# Designing a minibinder for a DUF1064 protein

The target is a DUF1064 domain-containing protein from Pseudomonadota.

Target sequence: MKFDSRAEARRWGHLCMQLRAGEITELRRQVAYELVPAVKFADASRVKPAIRYVADFVYVEKGVEVIEDVKGVLTTEFKLKRHLMKALLGLEVRLVK

Starting binder: MKKMFRAAVKAVEKLAKENGVPVDKKEVERLVRDALKALEDEGDDDDDDSEEFIRLLAQIVLYVLAAGPEGRRLWRRILRRRQ

Modelled complex:
Amino acid sequence: MKFDSRAEARRWGHLCMQLRAGEITELRRQVAYELVPAVKFADASRVKPAIRYVADFVYVEKGVEVIEDVKGVLTTEFKLKRHLMKALLGLEVRLVK
Amino acid sequence: MKKMFRAAVKAVEKLAKENGVPVDKKEVERLVRDALKALEDEGDDDDDDSEEFIRLLAQIVLYVLAAGPEGRRLWRRILRRRQ
Repeated sequence: MKFDSRAEARRWGHLCMQLRAGEITELRRQVAYELVPAVKFADASRVKPAIRYVADFVYVEKGVEVIEDVKGVLTTEFKLKRHLMKALLGLEVRLVK
Repeated sequence: MKKMFRAAVKAVEKLAKENGVPVDKKEVERLVRDALKALEDEGDDDDDDSEEFIRLLAQIVLYVLAAGPEGRRLWRRILRRRQ
């Protein structure tokens, strides 16, 4: 299994331990959310792909779905996508070091 | 603010040309202005990744211009943040 960073791999290990212990459920990784649909412009030869946000981890903790992103540096692109997650989908993204 | 506005407008026009979508420059400017005002109230900014932000914003604006009623509904949600 490949991860984008050592911090992401370390967090995955901790979450797997929590899953095994029954502290969380429905643990998934690399979960995509569609923010803007795919569209084909009338005069274009190809479909313009959807804008998506890919969360590092998603799980359920005490009946609440938690969406995590492991970040060392917050880019403007990430901040925009985090804004869209809340404004368009009503979903909060938790930042984890 | 003013430099990001100009860069975003140019990005929308370039993207529209690349995709064969005719756009009205005054409408593009209006949408970009409104979006930047709404998004900058979030208290960003890092400077070295503005290019990626501008690309994403331009794609959103072009979608709004091309997608009719669904694009306008999306735009309202982006600008207001209210449910």

Every structure and binding effect described here is computed rather than measured.

## Variant 1

Binder F53, in helix 3, packs against target T76 and L80. How would you characterise the impact of F53→R on the bound state?

Prediction: It is greatly destabilised relative to the starting design, with no reliable pose. Charged arginine probably suits this largely nonpolar patch poorly. F53 stays.

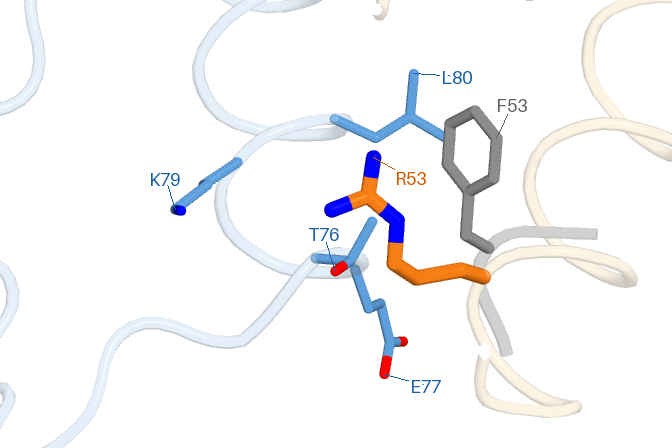
F53→R, overlaid on the earlier pose near target T76 and L80, with the old side chain gray, the new one orange and target residues blue. These views use one predicted model apiece and draw its polar contacts as dashes; the text goes by what most predictions agree on, which may be fewer bonds.

## Variant 2

Binder Q59 touches target K48 and I51 and hydrogen-bonds to the P49 backbone, while binder L74 meets target V36 and L88. How does Q59→F + L74→N alter the interaction?

Prediction: It is greatly diminished, and the binder cannot be placed confidently. Polar asparagine may suit its hydrophobic neighbours badly, though neither replacement is isolated. Both are dropped.

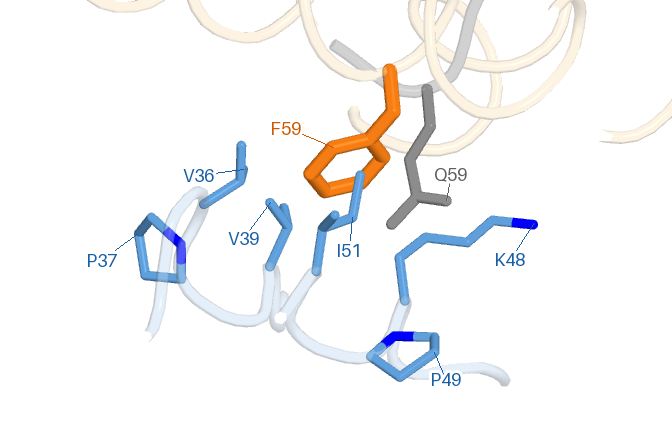
Q59→F near target K48, P49 and I51.

## Variant 3

Binder I60, in helix 3, rests on target I51. Is the I60→V variant going to bind worse?

Prediction: Yes, worse, and its pose is uncertain. Valine is one carbon smaller and may leave a gap in the packing. I60 stays.

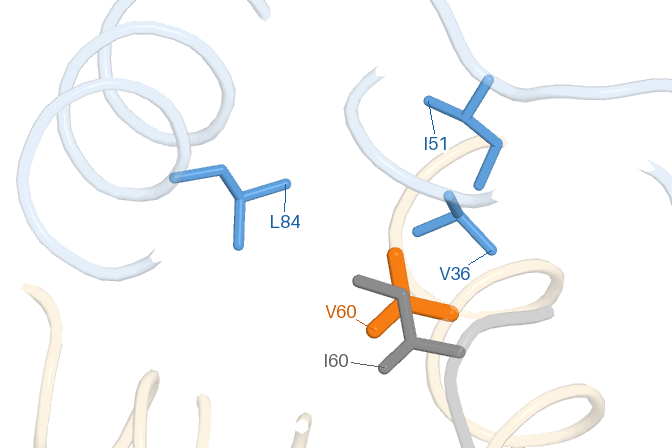
I60→V near target V36, I51 and L84.

## Variant 4

Binder Q59 lies along target K48, P49 and I51. Binder R77, in helix 4, packs on target L88 and hydrogen-bonds to its backbone. What does Q59→E + R77→L do to the bound state?

Prediction: It is essentially unaltered. E59 forms a salt bridge with K48 but leaves P49 and I51, while L77 keeps the packing without the hydrogen bond. Gains and losses may cancel, and neither replacement is kept.

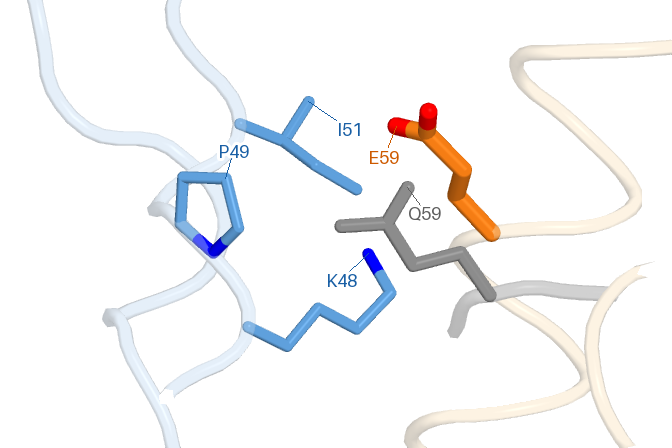
Q59→E near target K48, P49 and I51.

## Variant 5

Binder L56 sits among target I51, L80 and K81, whereas binder D46 and L57 make no steady target contact. How does D46→Y + L56→Y + L57→H alter the interaction?

Prediction: It is greatly diminished, with no dependable pose. Tyrosine may crowd the site at 56, or the other replacements may disturb the binder's fold. All are discarded.

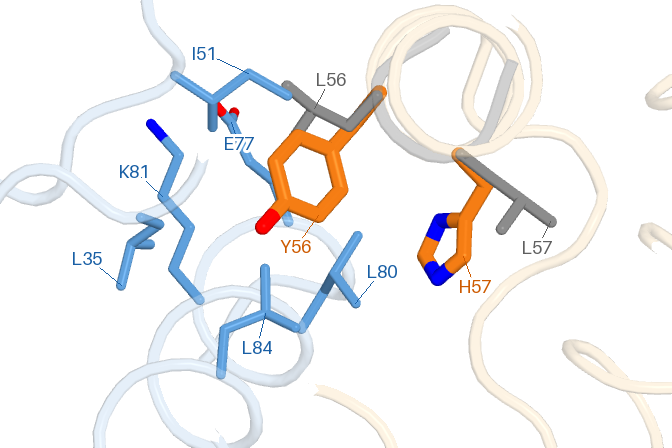
L56→Y + L57→H, overlaid on the earlier pose near target I51, L80 and K81.

## Variant 6

Binder N19 touches target F41, binder Y63 covers target V36, P37 and V39, and binder R77 holds target L88. Will N19→Q + Y63→V + R77→M bind worse?

Prediction: Yes, worse, and the docking is unresolved. Losing tyrosine's broad ring is a plausible cause, but the effects cannot be separated. None is retained.

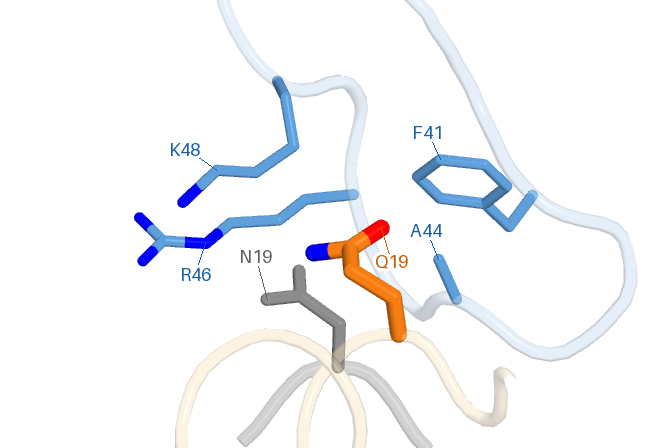
N19→Q near target F41 and K48.

## Variant 7

Binder L56 packs between target I51, L80 and K81. What is the impact of L56→F on the bound state?

Prediction: It is destabilised, with no trustworthy pose. Phenylalanine is also hydrophobic, so size or shape is the likely problem, consistent with the earlier tyrosine variant. L56 stays.

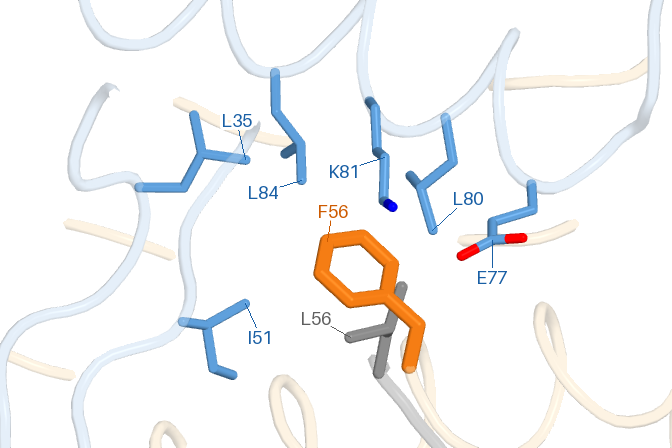
L56→F near target I51, L80 and K81.

## Variant 8

Binder N19, in helix 1, and L62, in helix 3, both touch target F41. How does N19→D + L62→H alter the interaction?

Prediction: It is diminished. The binder's placement is uncertain, so no contacts explain the loss. The starting design remains the best design so far.

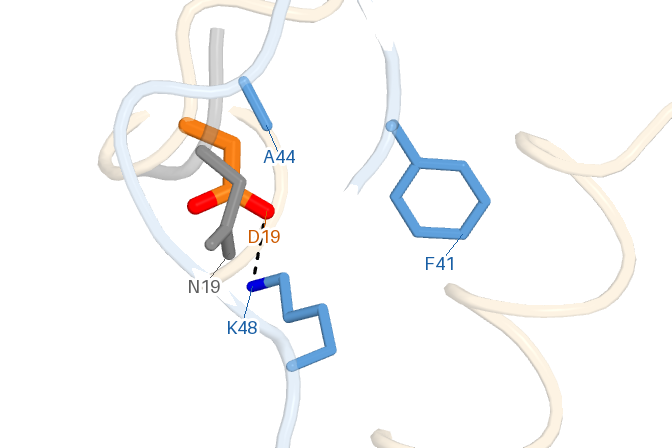
N19→D near target F41, A44 and K48.

## Variant 9

Binder E42, in helix 2, touches target H83, and binder Q59 contacts target K48, P49 and I51. Is E42→L + Q59→R going to bind worse?

Prediction: No, better. L42 packs against target K79 and hydrogen-bonds to it through its own backbone. R59 keeps the P49 hydrogen bond and I51 contact but leaves K48. Leucine may suit the hydrocarbon stem of K79, though either replacement could be responsible. This becomes the best design so far.

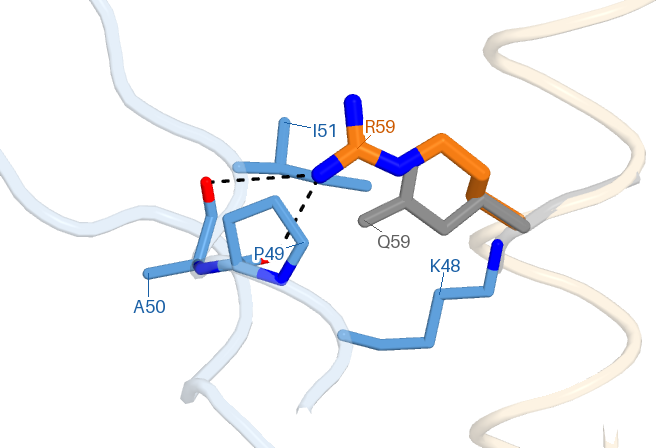
Q59→R near target K48, P49 and I51.

## Variant 10

Binder L39 packs on target L80 and H83, while binder R59 engages target P49 and I51. How would you characterise the bound state after L39→I + R59→F?

Prediction: It is about as stable. I39 keeps the same partners. F59 gives up the hydrogen bond and spreads across target V36, V39, F41, K48 and I51, while binder Y63 loses target V36 and P37. The rings may compete for one surface. This tolerance of F59 also casts suspicion on N74 in variant 2. Neither replacement is kept.

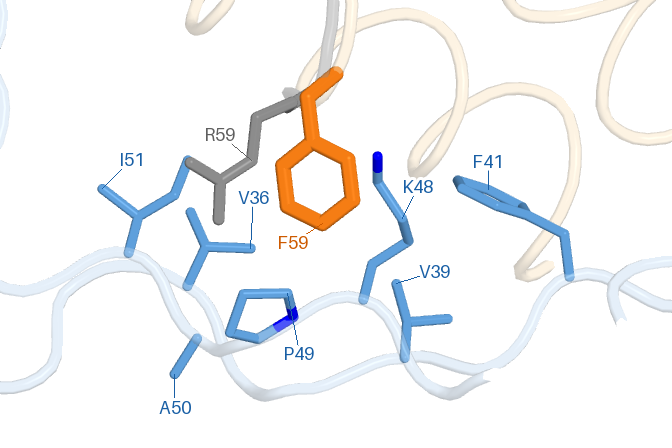
R59→F near target V36, V39, F41, K48 and I51.

## Variant 11

Binder I78, in helix 4, packs on target L84 and L88, and its backbone hydrogen-bonds to target H83. How does I78→E alter the interaction?

Prediction: It is greatly diminished, leaving no credible pose. Burying a negative charge against two leucines is probably costly. I78 stays.

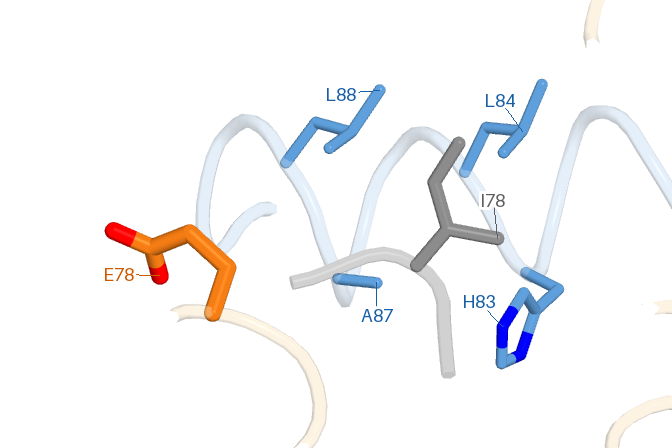
I78→E, overlaid on the earlier pose near target H83, L84 and L88.

## Variant 12

Binder loop residue D49 touches target T75, and binder I78 lies against target L84 and L88. Will D49→T + I78→Y bind worse?

Prediction: Yes, far worse, with no clear docking arrangement. Tyrosine may be too bulky at 78, although T49 could contribute. Both are dropped.

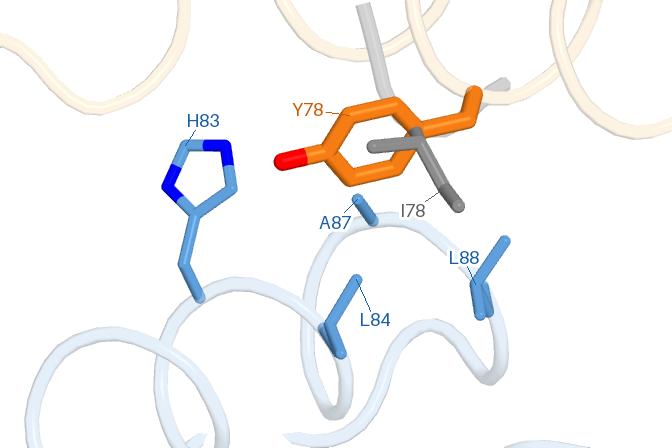
I78→Y near target H83, L84 and L88.

## Variant 13

In the best design so far, binder L74 only grazes target L35 and L88. What does L74→M do to the bound state?

Prediction: It is stabilised. M74 packs on target V36 and L88, probably because its longer, flexible side chain reaches this hydrophobic patch more easily. M74 is carried forward.

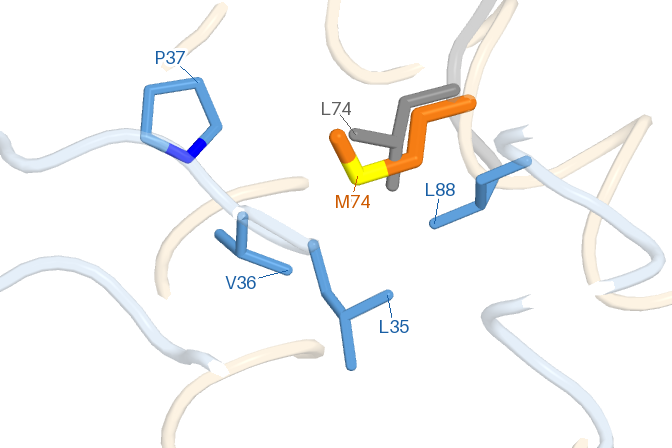
L74→M near target L35, V36 and L88.

## Variant 14

Binder N19 touches target F41, and binder E52 lies against the like-charged target E77. How does N19→D + E52→D alter the interaction?

Prediction: It is enhanced. D19 keeps F41 and adds a salt bridge to target K48, which binder L15 stops packing against. D52 remains close to E77. The new charge pair is a plausible cause, but it is not isolated, and D19 also appeared in the poorer variant 8. Both replacements are kept.

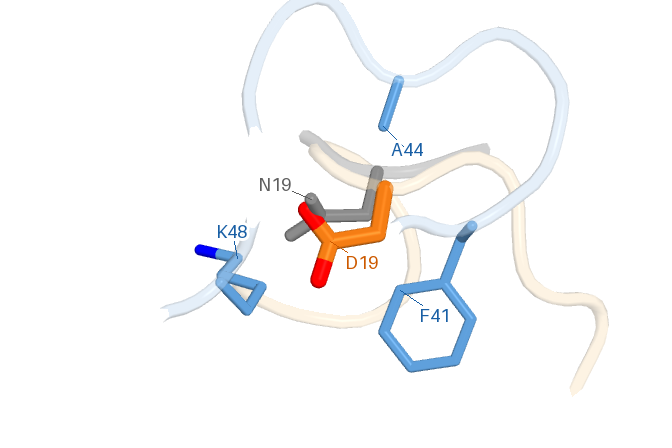
N19→D near target F41, A44 and K48.

## Variant 15

Binder L15 just brushes target K48, and binder A66 packs on target F41. Is L15→M + A66→L going to bind worse?

Prediction: No, about equally. M15 has no steady target contact. L66 touches F41 while binder L62 loses it, so one contact apparently substitutes for another. Neither replacement is kept.

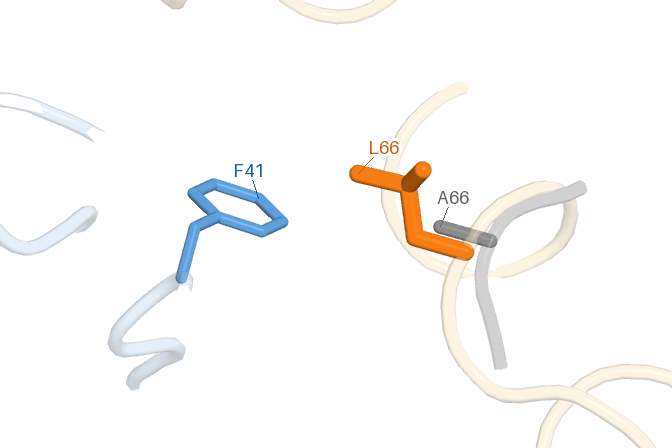
A66→L beside target F41.

## Variant 16

Binder L62 packs on target F41, while binder F5 and A67 have no lasting target contact. What is the impact of F5→E + L62→H + A67→M on the bound state?

Prediction: It is stabilised. E5 makes no steady contact, H62 keeps F41, and M67 reaches target P37 and V39. Binder Y63 trades target P37 for K48, I51 and a hydrogen bond to the P49 backbone. Binder R59 loses its own bond to P49, and binder L56 loses I51.

Wider hydrophobic coverage may explain the gain, though no replacement is isolated. D19 and H62 fared worse together in variant 8, so their effect seems to depend on the surrounding sequence. All three replacements are kept.

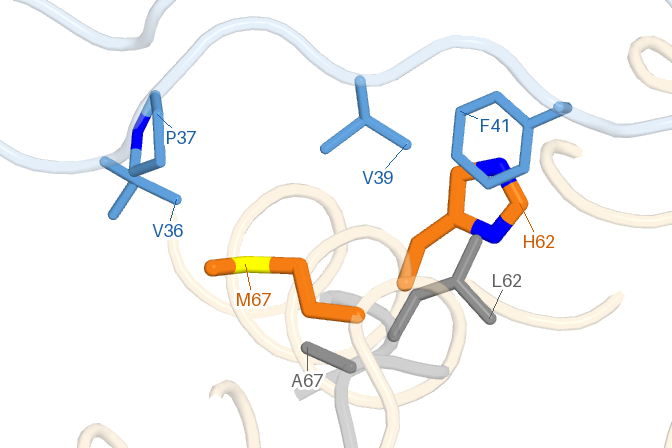
L62→H + A67→M near target P37, V39 and F41.

## What this target wants from a binder

The best design overall is variant 16, predicted to bind far better than the start, with a confidently modelled interface. It carries F5→E + N19→D + E42→L + E52→D + Q59→R + L62→H + A67→M + L74→M.

Final binder: MKKMERAAVKAVEKLAKEDGVPVDKKEVERLVRDALKALEDLGDDDDDDSEDFIRLLARIVHYVLAMGPEGRRMWRRILRRRQ

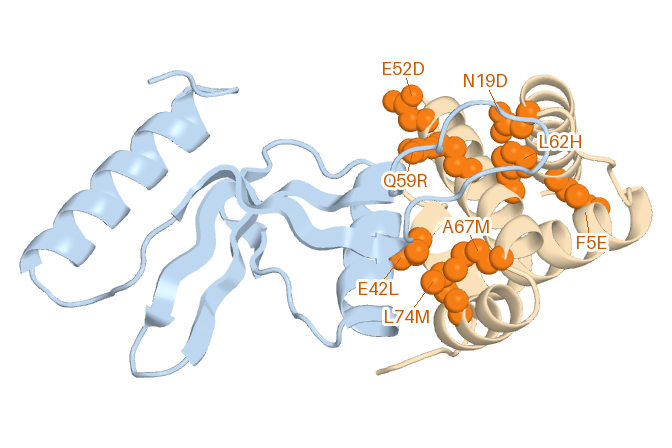
The final complex, with the target pale blue, the binder pale orange and side chains that differ from the start as orange spheres.

The predictions favor closely fitted hydrophobic side chains against the target's T76–L88 helical surface: binder F53, L56 and I60 around target L80, and binder I78 on target L84 and L88. Binder L42 adds packing on target K79 and L80, and flexible M74 spans target V36 and L88.

Along the target's V36–I51 stretch, they favor a broad ring at binder 63, with M67 covering target P37 and V39. Binder D19, V21, H62 and A66 surround target F41, and acidic D19 pairs with target K48. Binder position 59 is more permissive, accommodating glutamine, glutamate, arginine or phenylalanine in suitable combinations.

The predictions argue against arginine at binder 53, glutamate at 78, aromatic rings at 56 and a smaller side chain at 60. Less certainly, since they came with other replacements, they also disfavor valine at 63, asparagine at 74 and tyrosine at 78.